User: Which surface does this minibinder cover on its target, a putative bacterial iron-only hydrogenase system regulator?

Target sequence: MNESQIRLLGVLIKQRQNVATQVQELLTRYGCSIKTRLGMHEATDDRCAPHGLIILELTGASEDMLKLESELNALPGVDAKNITFDL

Starting binder: RSIADFWRRVKASRTLDELLDVLAEQPDEFEAALRSPEGAFRLLRRFRALALALARREGGDGYRERTVRSGDRTYKFYLEVSGDRVDLDVPIRR

Predicted complex (target, then binder):
């Protein structure tokens, strides 16, 4: 209601088979915190359709966004950045 | 073909279907927009507004697909709207 900020998480994923599954598990775990997802990724070789670039609009506690960002960045080949816009 | 034309068309879109047409017709500019923090923000806000409007017309949920070939790539746009949640997934195949 009084959200004066838009909180995004930009996620760049380099092509890695094992990482796609782990990224999906994290997005499912934090699913209640995700309002909007825009994802664009290569589906070459049908190898777990690795996610290339995902933009997430988050809602809820900032603590959950920081945890998601941290866990994503712990995965090899994943770079997640917090992006906040004041309204 | 230009990023300026892309943004003009995005701003002019009045329905989700019109926006999806812009994204499908200019996939390189769409990808470039997502790689920019400001571009991603602007696109997300516009996209979300139109997607929710579609869902209201369609009983609270919405679904769209688009397939486009650009060069040696095929883009498949999968949009799902359920209540307040909006998800656009775009696998790219060669």
């Amino acid at each position: 209601m009084n959200e004066s900020q838009i909180r995004l998480l930009g996620v760049l994923i380099k092509q890695r088979q094992n990482v796609a599954t782990q990224v999906q598990e994290l997005l499912t775990r934090y699913g209640c915190s995700i309002k909007t997802r825009l994802g664009m990724h290569e589906a070459t070789d049908d190898r777990c359709a690795p996610h290339g670039l995902i933009i997430l609009e988050l809602t809820g506690a900032s603590e959950d966004m920081l945890k998601l960002e941290s866990e994503l960045n712990a995965l090899p080949g994943v770079d997640a950045k917090n992006i906040t816009f004041d309204l | 073909r230009s990023i300026a034309d892309f943004w003009r068309r995005v701003k002019a879109s009045r329905t989700l279907d019109e926006l999806l047409d812009v994204l499908a017709e200019q996939p390189d500019e769409f990808e470039a927009a997502l790689r920019s923090p400001e571009g991603a923000f602007r696109l997300l806000r516009r996209f979300r507004a139109l997607a929710l409007a579609l869902a209201r017309r369609e009983g609270g949920d919405g679904y769209r697909e688009r397939t486009v070939r650009s060069g040696d790539r095929t883009y498949k746009f999968y949009l799902e709207v359920s209540g307040d949640r909006v998800d656009l997934d775009v696998p790219i195949r060669r």

Expert: It covers an exposed strand edge and the largely hydrophobic sheet face beside it. The binder's third strand pairs with the target strand running from Lys35 to Ala43, while its third and fourth helices rest on target residues including Ile6, Leu38, Met40, Ile55 and Phe85. All structures here are computed, and each outcome reflects how a prediction model scores the interface, with nothing measured.

User: With the starting binder as the baseline, what do its mutations p.Phe41Leu and p.Arg45Pro do? Phe41 rests on target Ile6 and Phe85, and Arg45 grazes target Ile6.

Expert: The variant is far inferior by the score. Leu41 keeps both partners and adds target Leu8, while Pro45 grazes target Glu57. Binder Arg48 loses its hydrogen bond to target Thr36. Proline may distort the fourth helix, though the two effects cannot be separated.

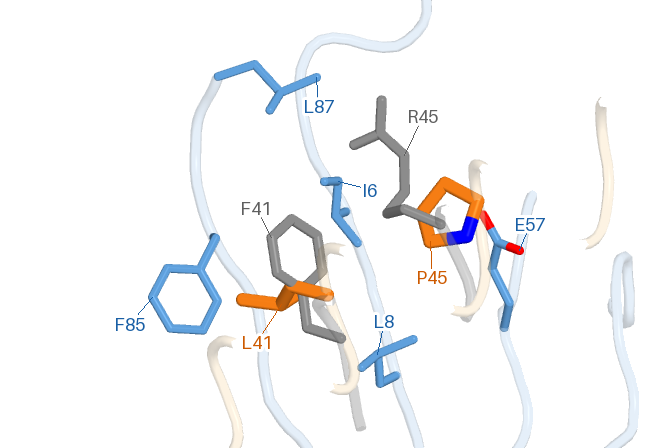
The mutations p.Phe41Leu and p.Arg45Pro near target Ile6, Leu8, Glu57 and Phe85, with old side chains gray, new ones orange and target residues blue. Only one of the repeated predictions is pictured each time, with dashes for its possible hydrogen bonds; the description keeps to bonds found in a majority of the models.

User: What if p.Phe41Leu comes with p.Val90Ser? Val90 makes backbone hydrogen bonds with target Gly39 and His41.

Expert: That pair scores as inferior to the baseline. Leu41 makes the same contacts as in the previous step, but Ser90 bonds only to target Gly39. Serine favors strands less than valine does, which may loosen the pairing.

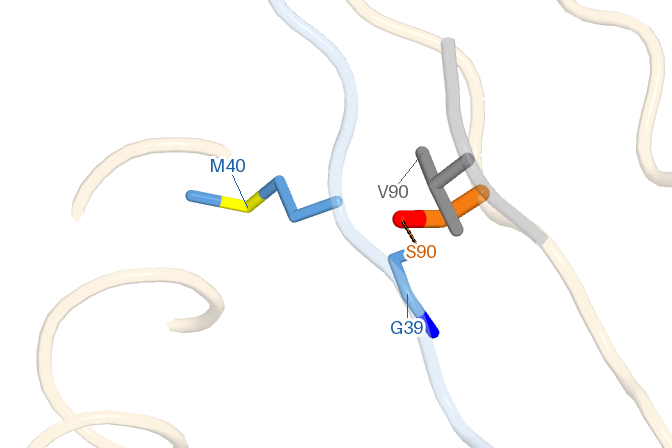
The p.Val90Ser site with target Gly39 and Met40.

User: How about p.Glu31Ala with p.Leu44Phe? Glu31 has no steady contact, while Leu44, in the fourth helix, lies against target Thr36, Ile55 and Glu57.

Expert: By the score, this is much inferior. Ala31 also lacks a steady partner, and Phe44 trades target Ile55 for Leu8. The ring may be too bulky for this spot between helix and sheet.

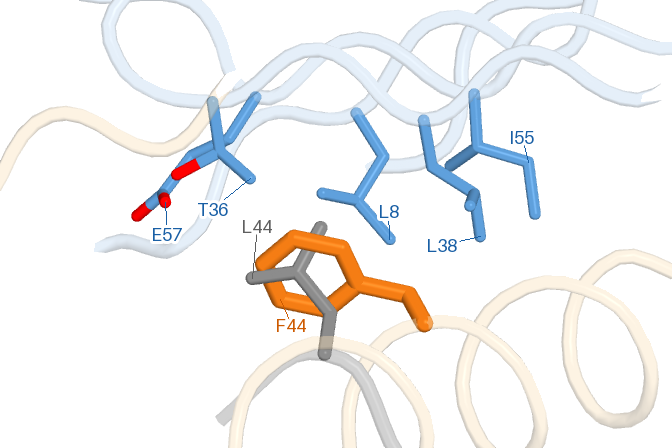
The mutation p.Leu44Phe among target Leu8, Thr36, Leu38, Ile55 and Glu57.

User: Next come p.Arg48Ile and p.Arg94Asn. Arg48 lies against target Lys35, despite their like charges, and hydrogen-bonds to its backbone and to target Thr36. The terminal Arg94 forms a salt bridge with target Glu42.

Expert: The result is far inferior, and the model cannot place the binder reliably. Isoleucine has no side-chain hydrogen bond donor and asparagine has no charge, so polar anchors at both ends of the interface are probably lost.

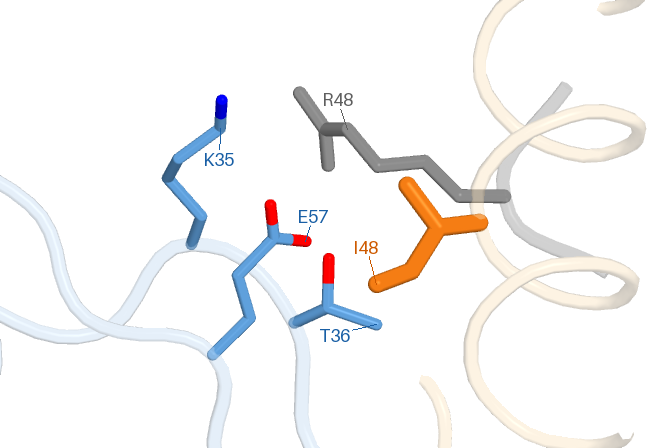
The mutation p.Arg48Ile, overlaid on the baseline pose, with target Lys35, Thr36 and Glu57.

User: And p.Arg48Leu with p.Arg94Met, replacing the same two polar contacts?

Expert: These are also inferior by a wide margin, with no trustworthy placement. Both side chains can mimic arginine's hydrocarbon stem, but they lack the charged tip that seems to matter at one or both sites.

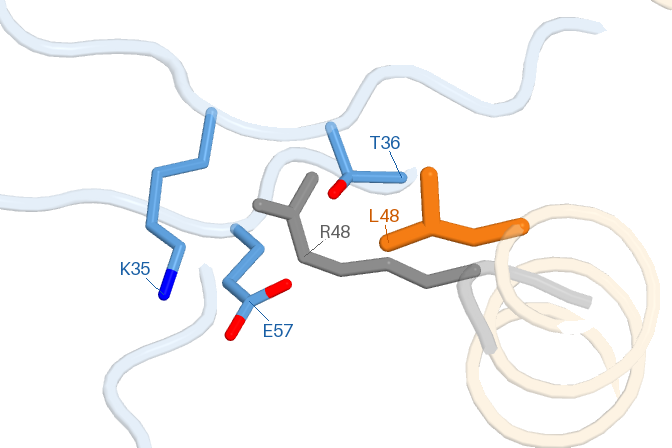
The mutation p.Arg48Leu, overlaid on the baseline pose, beside target Lys35, Thr36 and Glu57.

User: What about p.Phe47Tyr and p.Asp87Arg? Phe47 touches target Leu38, and Asp87, on the pairing strand, makes a salt bridge with target Arg37.

Expert: The score rates the variant inferior. Tyr47 has no steady contact, and Arg87 still lies against target Arg37, now positive against positive. Replacing attraction with repulsion is a likely cost, alongside the lost hydrophobic contact.

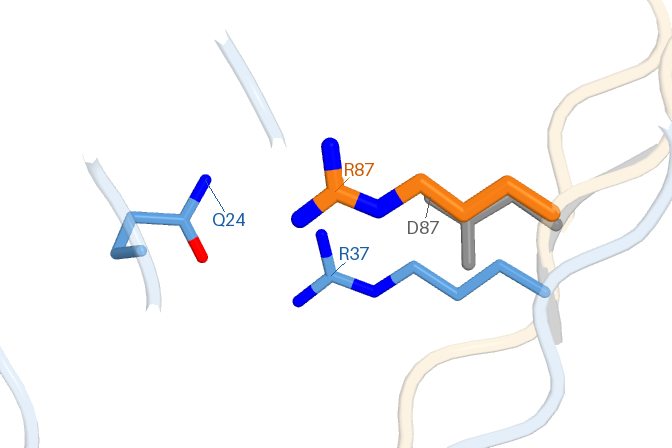
The p.Asp87Arg site with target Gln24 and Arg37.

User: Take p.Arg35Leu with p.Val86Leu. Arg35 has no steady partner, and Val86 pairs its backbone with target Lys35 and Arg37.

Expert: This step is greatly inferior by the score. Leu35 reaches target Leu53, but Leu86 loses the backbone pairing. Valine branches close to the backbone, a shape that suits strands, so leucine may hold this end less well.

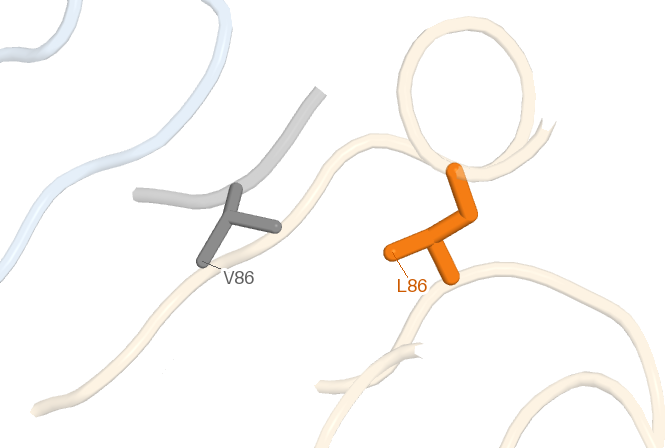
The mutation p.Val86Leu, with the old binder overlaid on the new pose and no target residue near enough to draw.

User: How do p.Pro37Lys and p.Val90Phe fare? Pro37, early in the fourth helix, touches target Ile83, and Val90 pairs with target Gly39 and His41.

Expert: They come out far inferior. Lys37 adds target Phe85 and Phe90 leans on target Met40, yet the backbone bond to target His41 disappears, as it does with serine. Binder Arg48 also lets go of the target Lys35 backbone. The extra packing apparently cannot repay those hydrogen bonds.

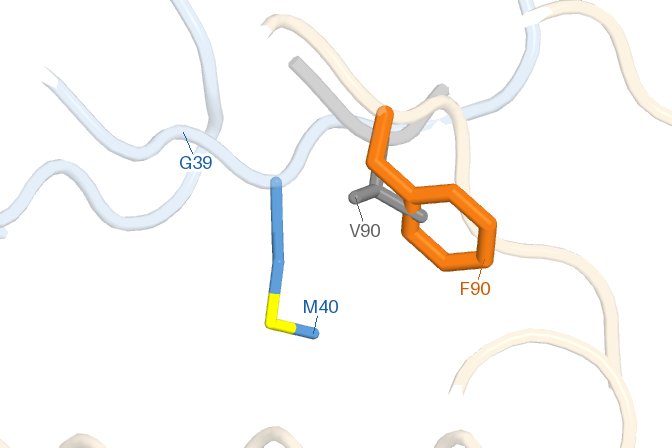
The mutation p.Val90Phe beside target Gly39 and Met40.

User: What happens with p.Phe30Ile and p.Arg94Ala? Phe30, in the third helix, rests on target Met40, and Arg94 bridges to target Glu42.

Expert: The score puts this far below the baseline. Ile30 loses steady contact, and Ala94 touches target Glu42 but cannot form a salt bridge. Either the shorter hydrophobic reach or the missing charge could be responsible.

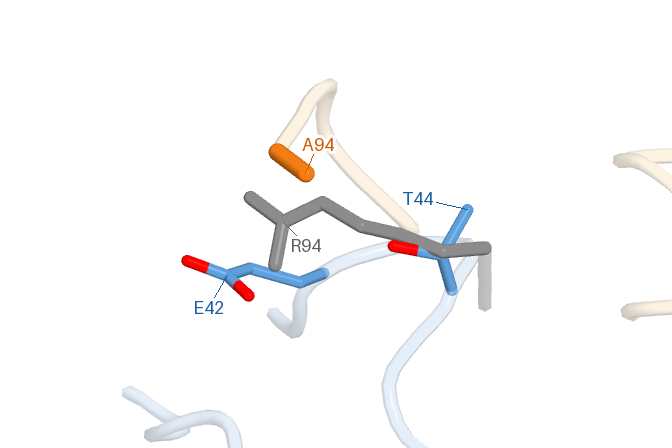
The mutation p.Arg94Ala near target Glu42 and Thr44, with the old binder overlaid on the new pose.

User: Suppose p.Arg48Leu, at the residue bonded to target Lys35 and Thr36, comes with p.Arg85Lys. Arg85 only brushes target Ile34 and Lys35.

Expert: That is far inferior too, and the binder's position becomes uncertain. Arg94 is intact here and the mutation at 85 is conservative, which points toward Arg48's hydrogen bonds as important, without proving it.

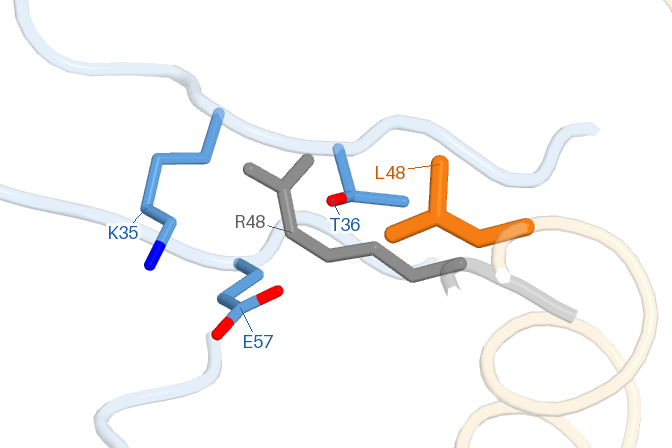
The p.Arg48Leu site with target Lys35, Thr36 and Glu57, overlaid on the baseline pose.

User: And p.Asp87Ala with p.Asp89Arg? Asp87 bridges to target Arg37, while Asp89 skims target Arg37, Gly39 and His41.

Expert: By the score it is heavily inferior, and no dependable complex emerges. Two negative charges near target Arg37 go and a positive one arrives, so unfavorable electrostatics is a plausible cause.

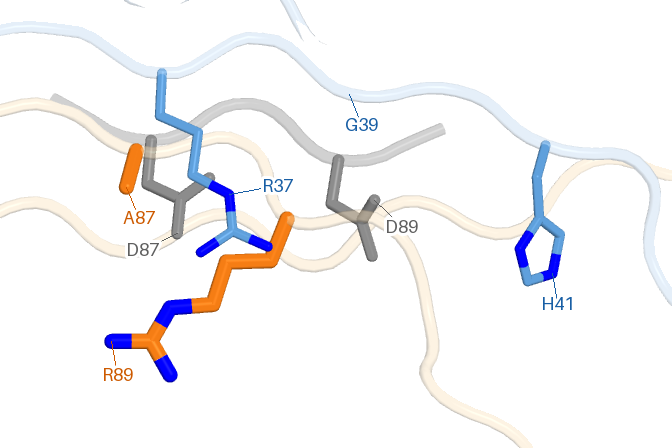
The mutations p.Asp87Ala and p.Asp89Arg near target Arg37, Gly39 and His41.

User: What of p.Arg85Ile and p.Leu88Ala? Arg85 brushes target Ile34 and Lys35. Leu88, in mid-strand, bonds to the backbone of target Arg37 and Gly39 and nestles against target Leu38.

Expert: The variant ranks as far inferior. Neither new residue holds a steady contact, and the binder shifts: its Val86 unpairs, while its Thr74 pairs with target Ala43. Leucine's bulk may help keep the strands in register.

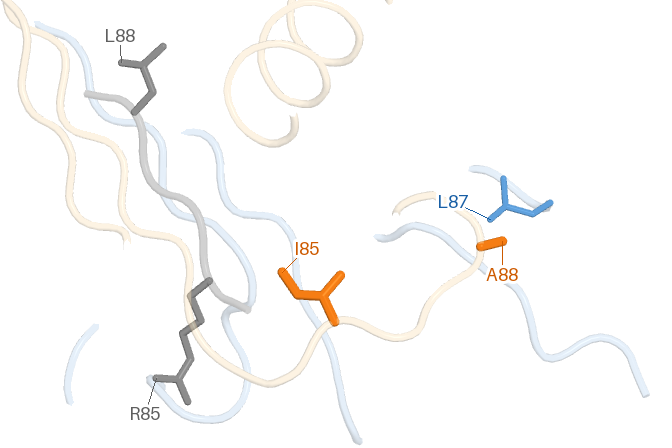
The mutations p.Arg85Ile and p.Leu88Ala with target Leu87, the old binder overlaid on the new pose.

User: Then p.Tyr75Ile with p.Leu88Gln? Tyr75, in the second strand, has no steady target contact, and Leu88 sits against target Leu38.

Expert: This is much inferior by the score, with no convincing binding position. Glutamine is near leucine in size but brings a polar amide to a hydrophobic contact. The mutation at 75 might also disturb the binder's own fold.

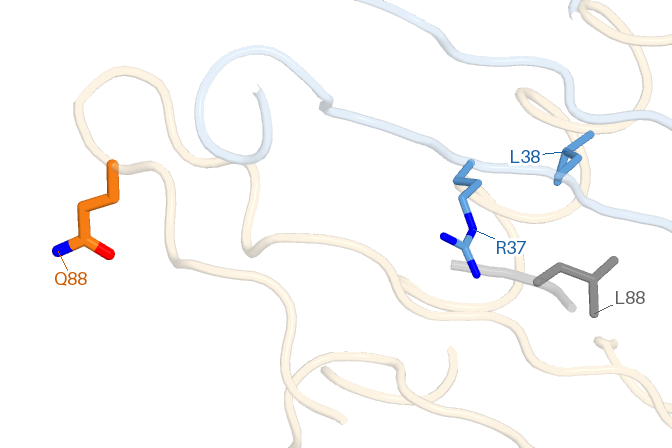
The mutation p.Leu88Gln, overlaid on the baseline pose, with target Arg37 and Leu38.

User: How about p.Leu44Val and p.Pro91Ile? Leu44 meets target Thr36, Ile55 and Glu57, and Pro91, in the pairing strand, touches target Ala43.

Expert: This pair is superior by the score and becomes the baseline. Val44 keeps all three partners and adds target Leu38, Ile91 rests on target His41, and binder Phe47 reaches target Thr36. A smaller residue at 44 may let the helix settle closer, consistent with the phenylalanine result, and isoleucine suits a strand better than proline does. Neither can be credited alone.

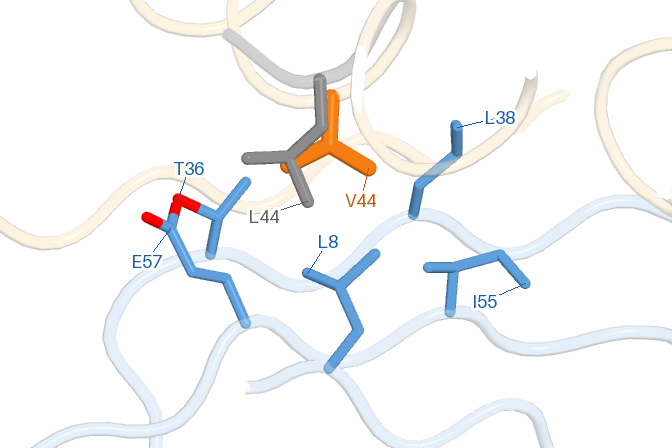
The mutation p.Leu44Val among target Leu8, Thr36, Leu38, Ile55 and Glu57.

User: On that baseline, what do p.Leu34Phe and p.Phe47Tyr do? Leu34, in the third helix, touches target Met40 and Leu53, and Phe47 touches target Thr36.

Expert: They score as inferior. Phe34 adds target Leu38, Gly39 and Ile55, while Tyr47 again loses steady contact. The tyrosine hydroxyl may fit poorly or the ring at 34 may crowd the sheet, so more contacts need not mean stronger predicted binding.

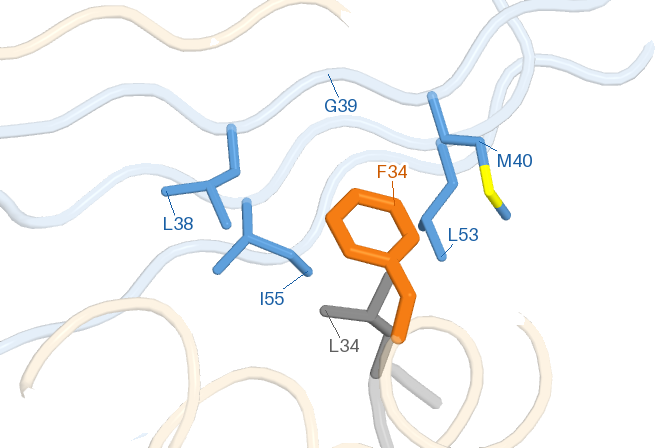
The mutation p.Leu34Phe with target Leu38, Gly39, Met40, Leu53 and Ile55.

User: And p.Phe41Leu with p.Leu88Asp? Phe41 covers target Ile6 and Phe85, while Leu88 joins the strand pairing and touches target Leu38.

Expert: The outcome is far inferior, and the model finds no reliable arrangement. A charge against target Leu38 is probably costly to bury. Together with alanine and glutamine, aspartate suggests that position 88 needs a sizeable hydrophobic side chain.

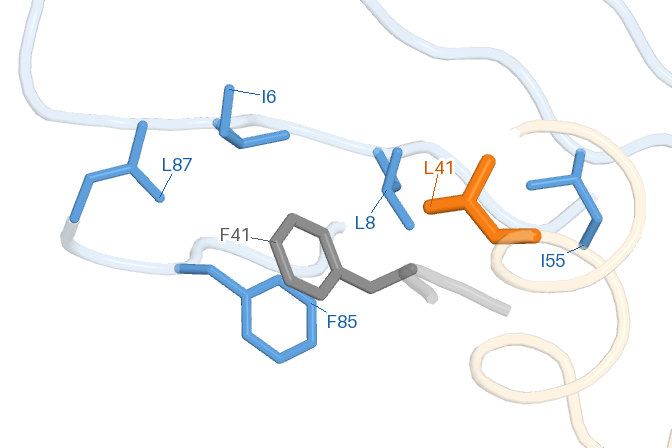
The mutation p.Phe41Leu, overlaid on the baseline pose, with target Ile6, Leu8, Ile55, Phe85 and Leu87.

User: What about p.Asp84Thr and p.Ile92Val? Asp84, in a loop, grazes target Lys35. Ile92 touches target Met40 and Glu42 and pairs with the backbone of target His41 and Ala43.

Expert: The score finds this superior, so both mutations join the baseline. Thr84 still only grazes target Lys35, and Val92 keeps its contacts apart from target Glu42. Elsewhere, binder Arg48 gains a salt bridge with target Glu57, binder Leu34 reaches target Ile55, and binder Val44 trades target Ile55 for Leu8. A small reseating may explain the gain, since the mutated residues' own contacts do not.

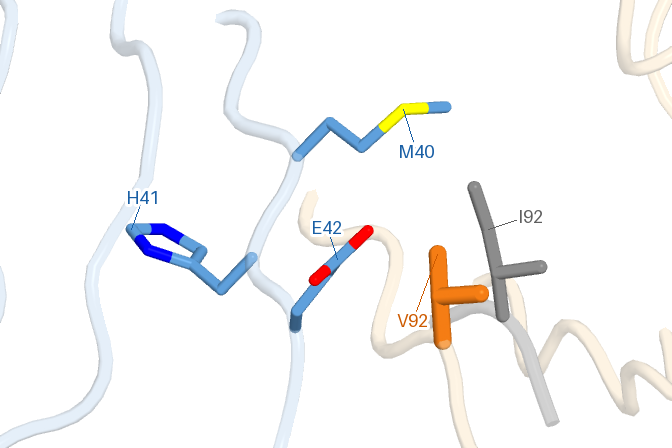
The mutation p.Ile92Val beside target Met40, His41 and Glu42.

User: From there, how do p.Pro37Gly and p.Phe41Leu compare? Pro37 rests on target Ile83, and Phe41 now spans target Ile6, Phe85 and Leu87.

Expert: They are inferior by the score. Gly37 only skims the surface, Leu41 loses target Leu87, and binder Arg48's salt bridge with target Glu57 goes. The smaller residues probably cover this hydrophobic patch less well.

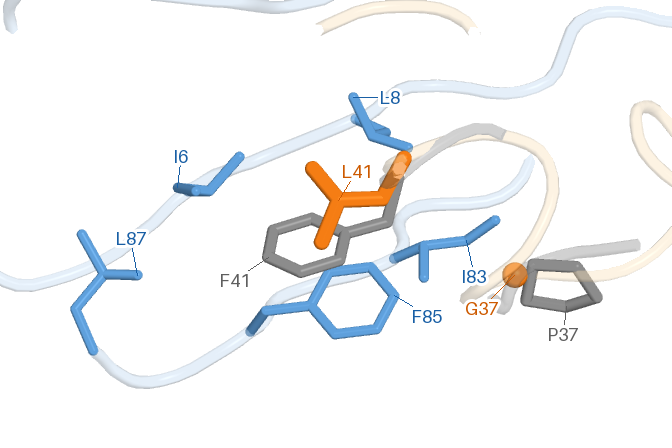
The mutations p.Pro37Gly and p.Phe41Leu near target Ile6, Leu8, Ile83, Phe85 and Leu87.

User: And p.Val22Ala with p.Ala40Ile? Val22, in the second helix, has no steady target contact, and Ala40, in the fourth, touches target Ile55.

Expert: This variant also scores as inferior. Ala22 stays out of the interface and Ile40 still touches target Ile55, but binder Leu34 loses target Leu53 and Ile55, and binder Pro37 loses target Ile83. Isoleucine may wedge the helices away from the sheet, while alanine could weaken the binder's internal packing.

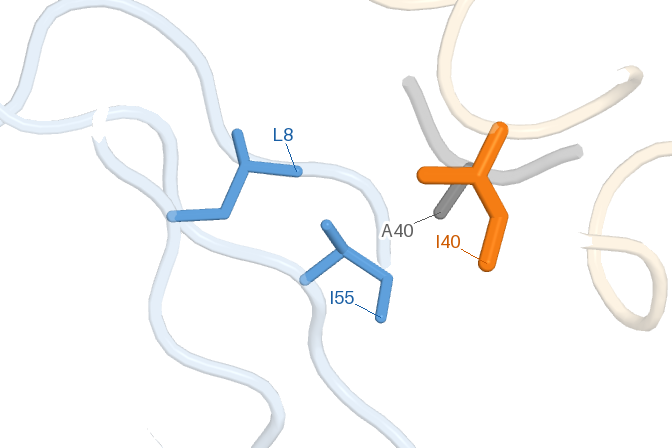
The mutation p.Ala40Ile with target Leu8 and Ile55.

User: Which design is best overall?

Expert: The one carrying p.Leu44Val, p.Asp84Thr, p.Pro91Ile and p.Ile92Val. It is far superior to the start by the score, with a confidently predicted interface.

Final binder: RSIADFWRRVKASRTLDELLDVLAEQPDEFEAALRSPEGAFRLVRRFRALALALARREGGDGYRERTVRSGDRTYKFYLEVSGTRVDLDVIVRR

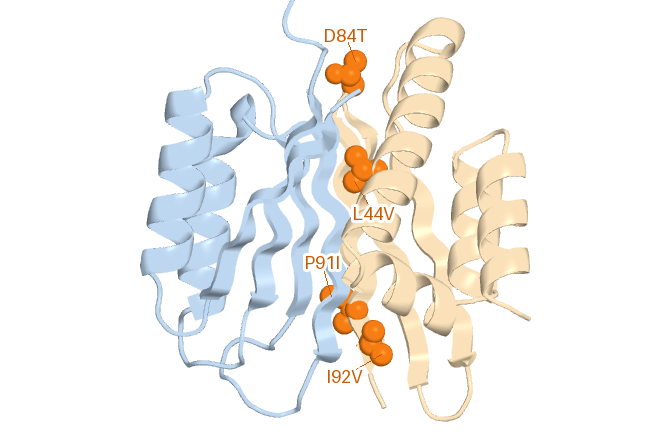
The whole final complex, with the target pale blue, the binder pale orange and side chains that differ from the start as orange spheres.

User: So what does this target want from a binder?

Expert: Every step pairs two mutations, so preferences at single positions are inferences. The predictions favor an intact strand along target Lys35 to Ala43, paired through binder positions 86, 88, 90 and 92. Valine suits 86, 90 and 92, isoleucine suits 91, and leucine at 88 covers target Leu38.

On the sheet face, they favor hydrophobic side chains of matched size. That means small binder Ala40 and Val44 close to the sheet, Leu34 over target Leu53 and Ile55, and Pro37 on target Ile83. Phenylalanines at 30, 41 and 47 cover target Met40, Phe85 and Leu38, respectively.

Among polar contacts, they favor binder Arg48 reaching the target Lys35 backbone, Thr36 and Glu57, with binder Asp87 and Asp89 facing target Arg37. Every variant lacking binder Arg94 scores poorly, although its salt bridge is not among the final design's contacts.

The predictions argue against positive charge opposite target Arg37, a tiny or polar residue at binder position 88, extra bulk at 40 or 44, proline within the fourth helix at 45, and added packing that costs backbone hydrogen bonds.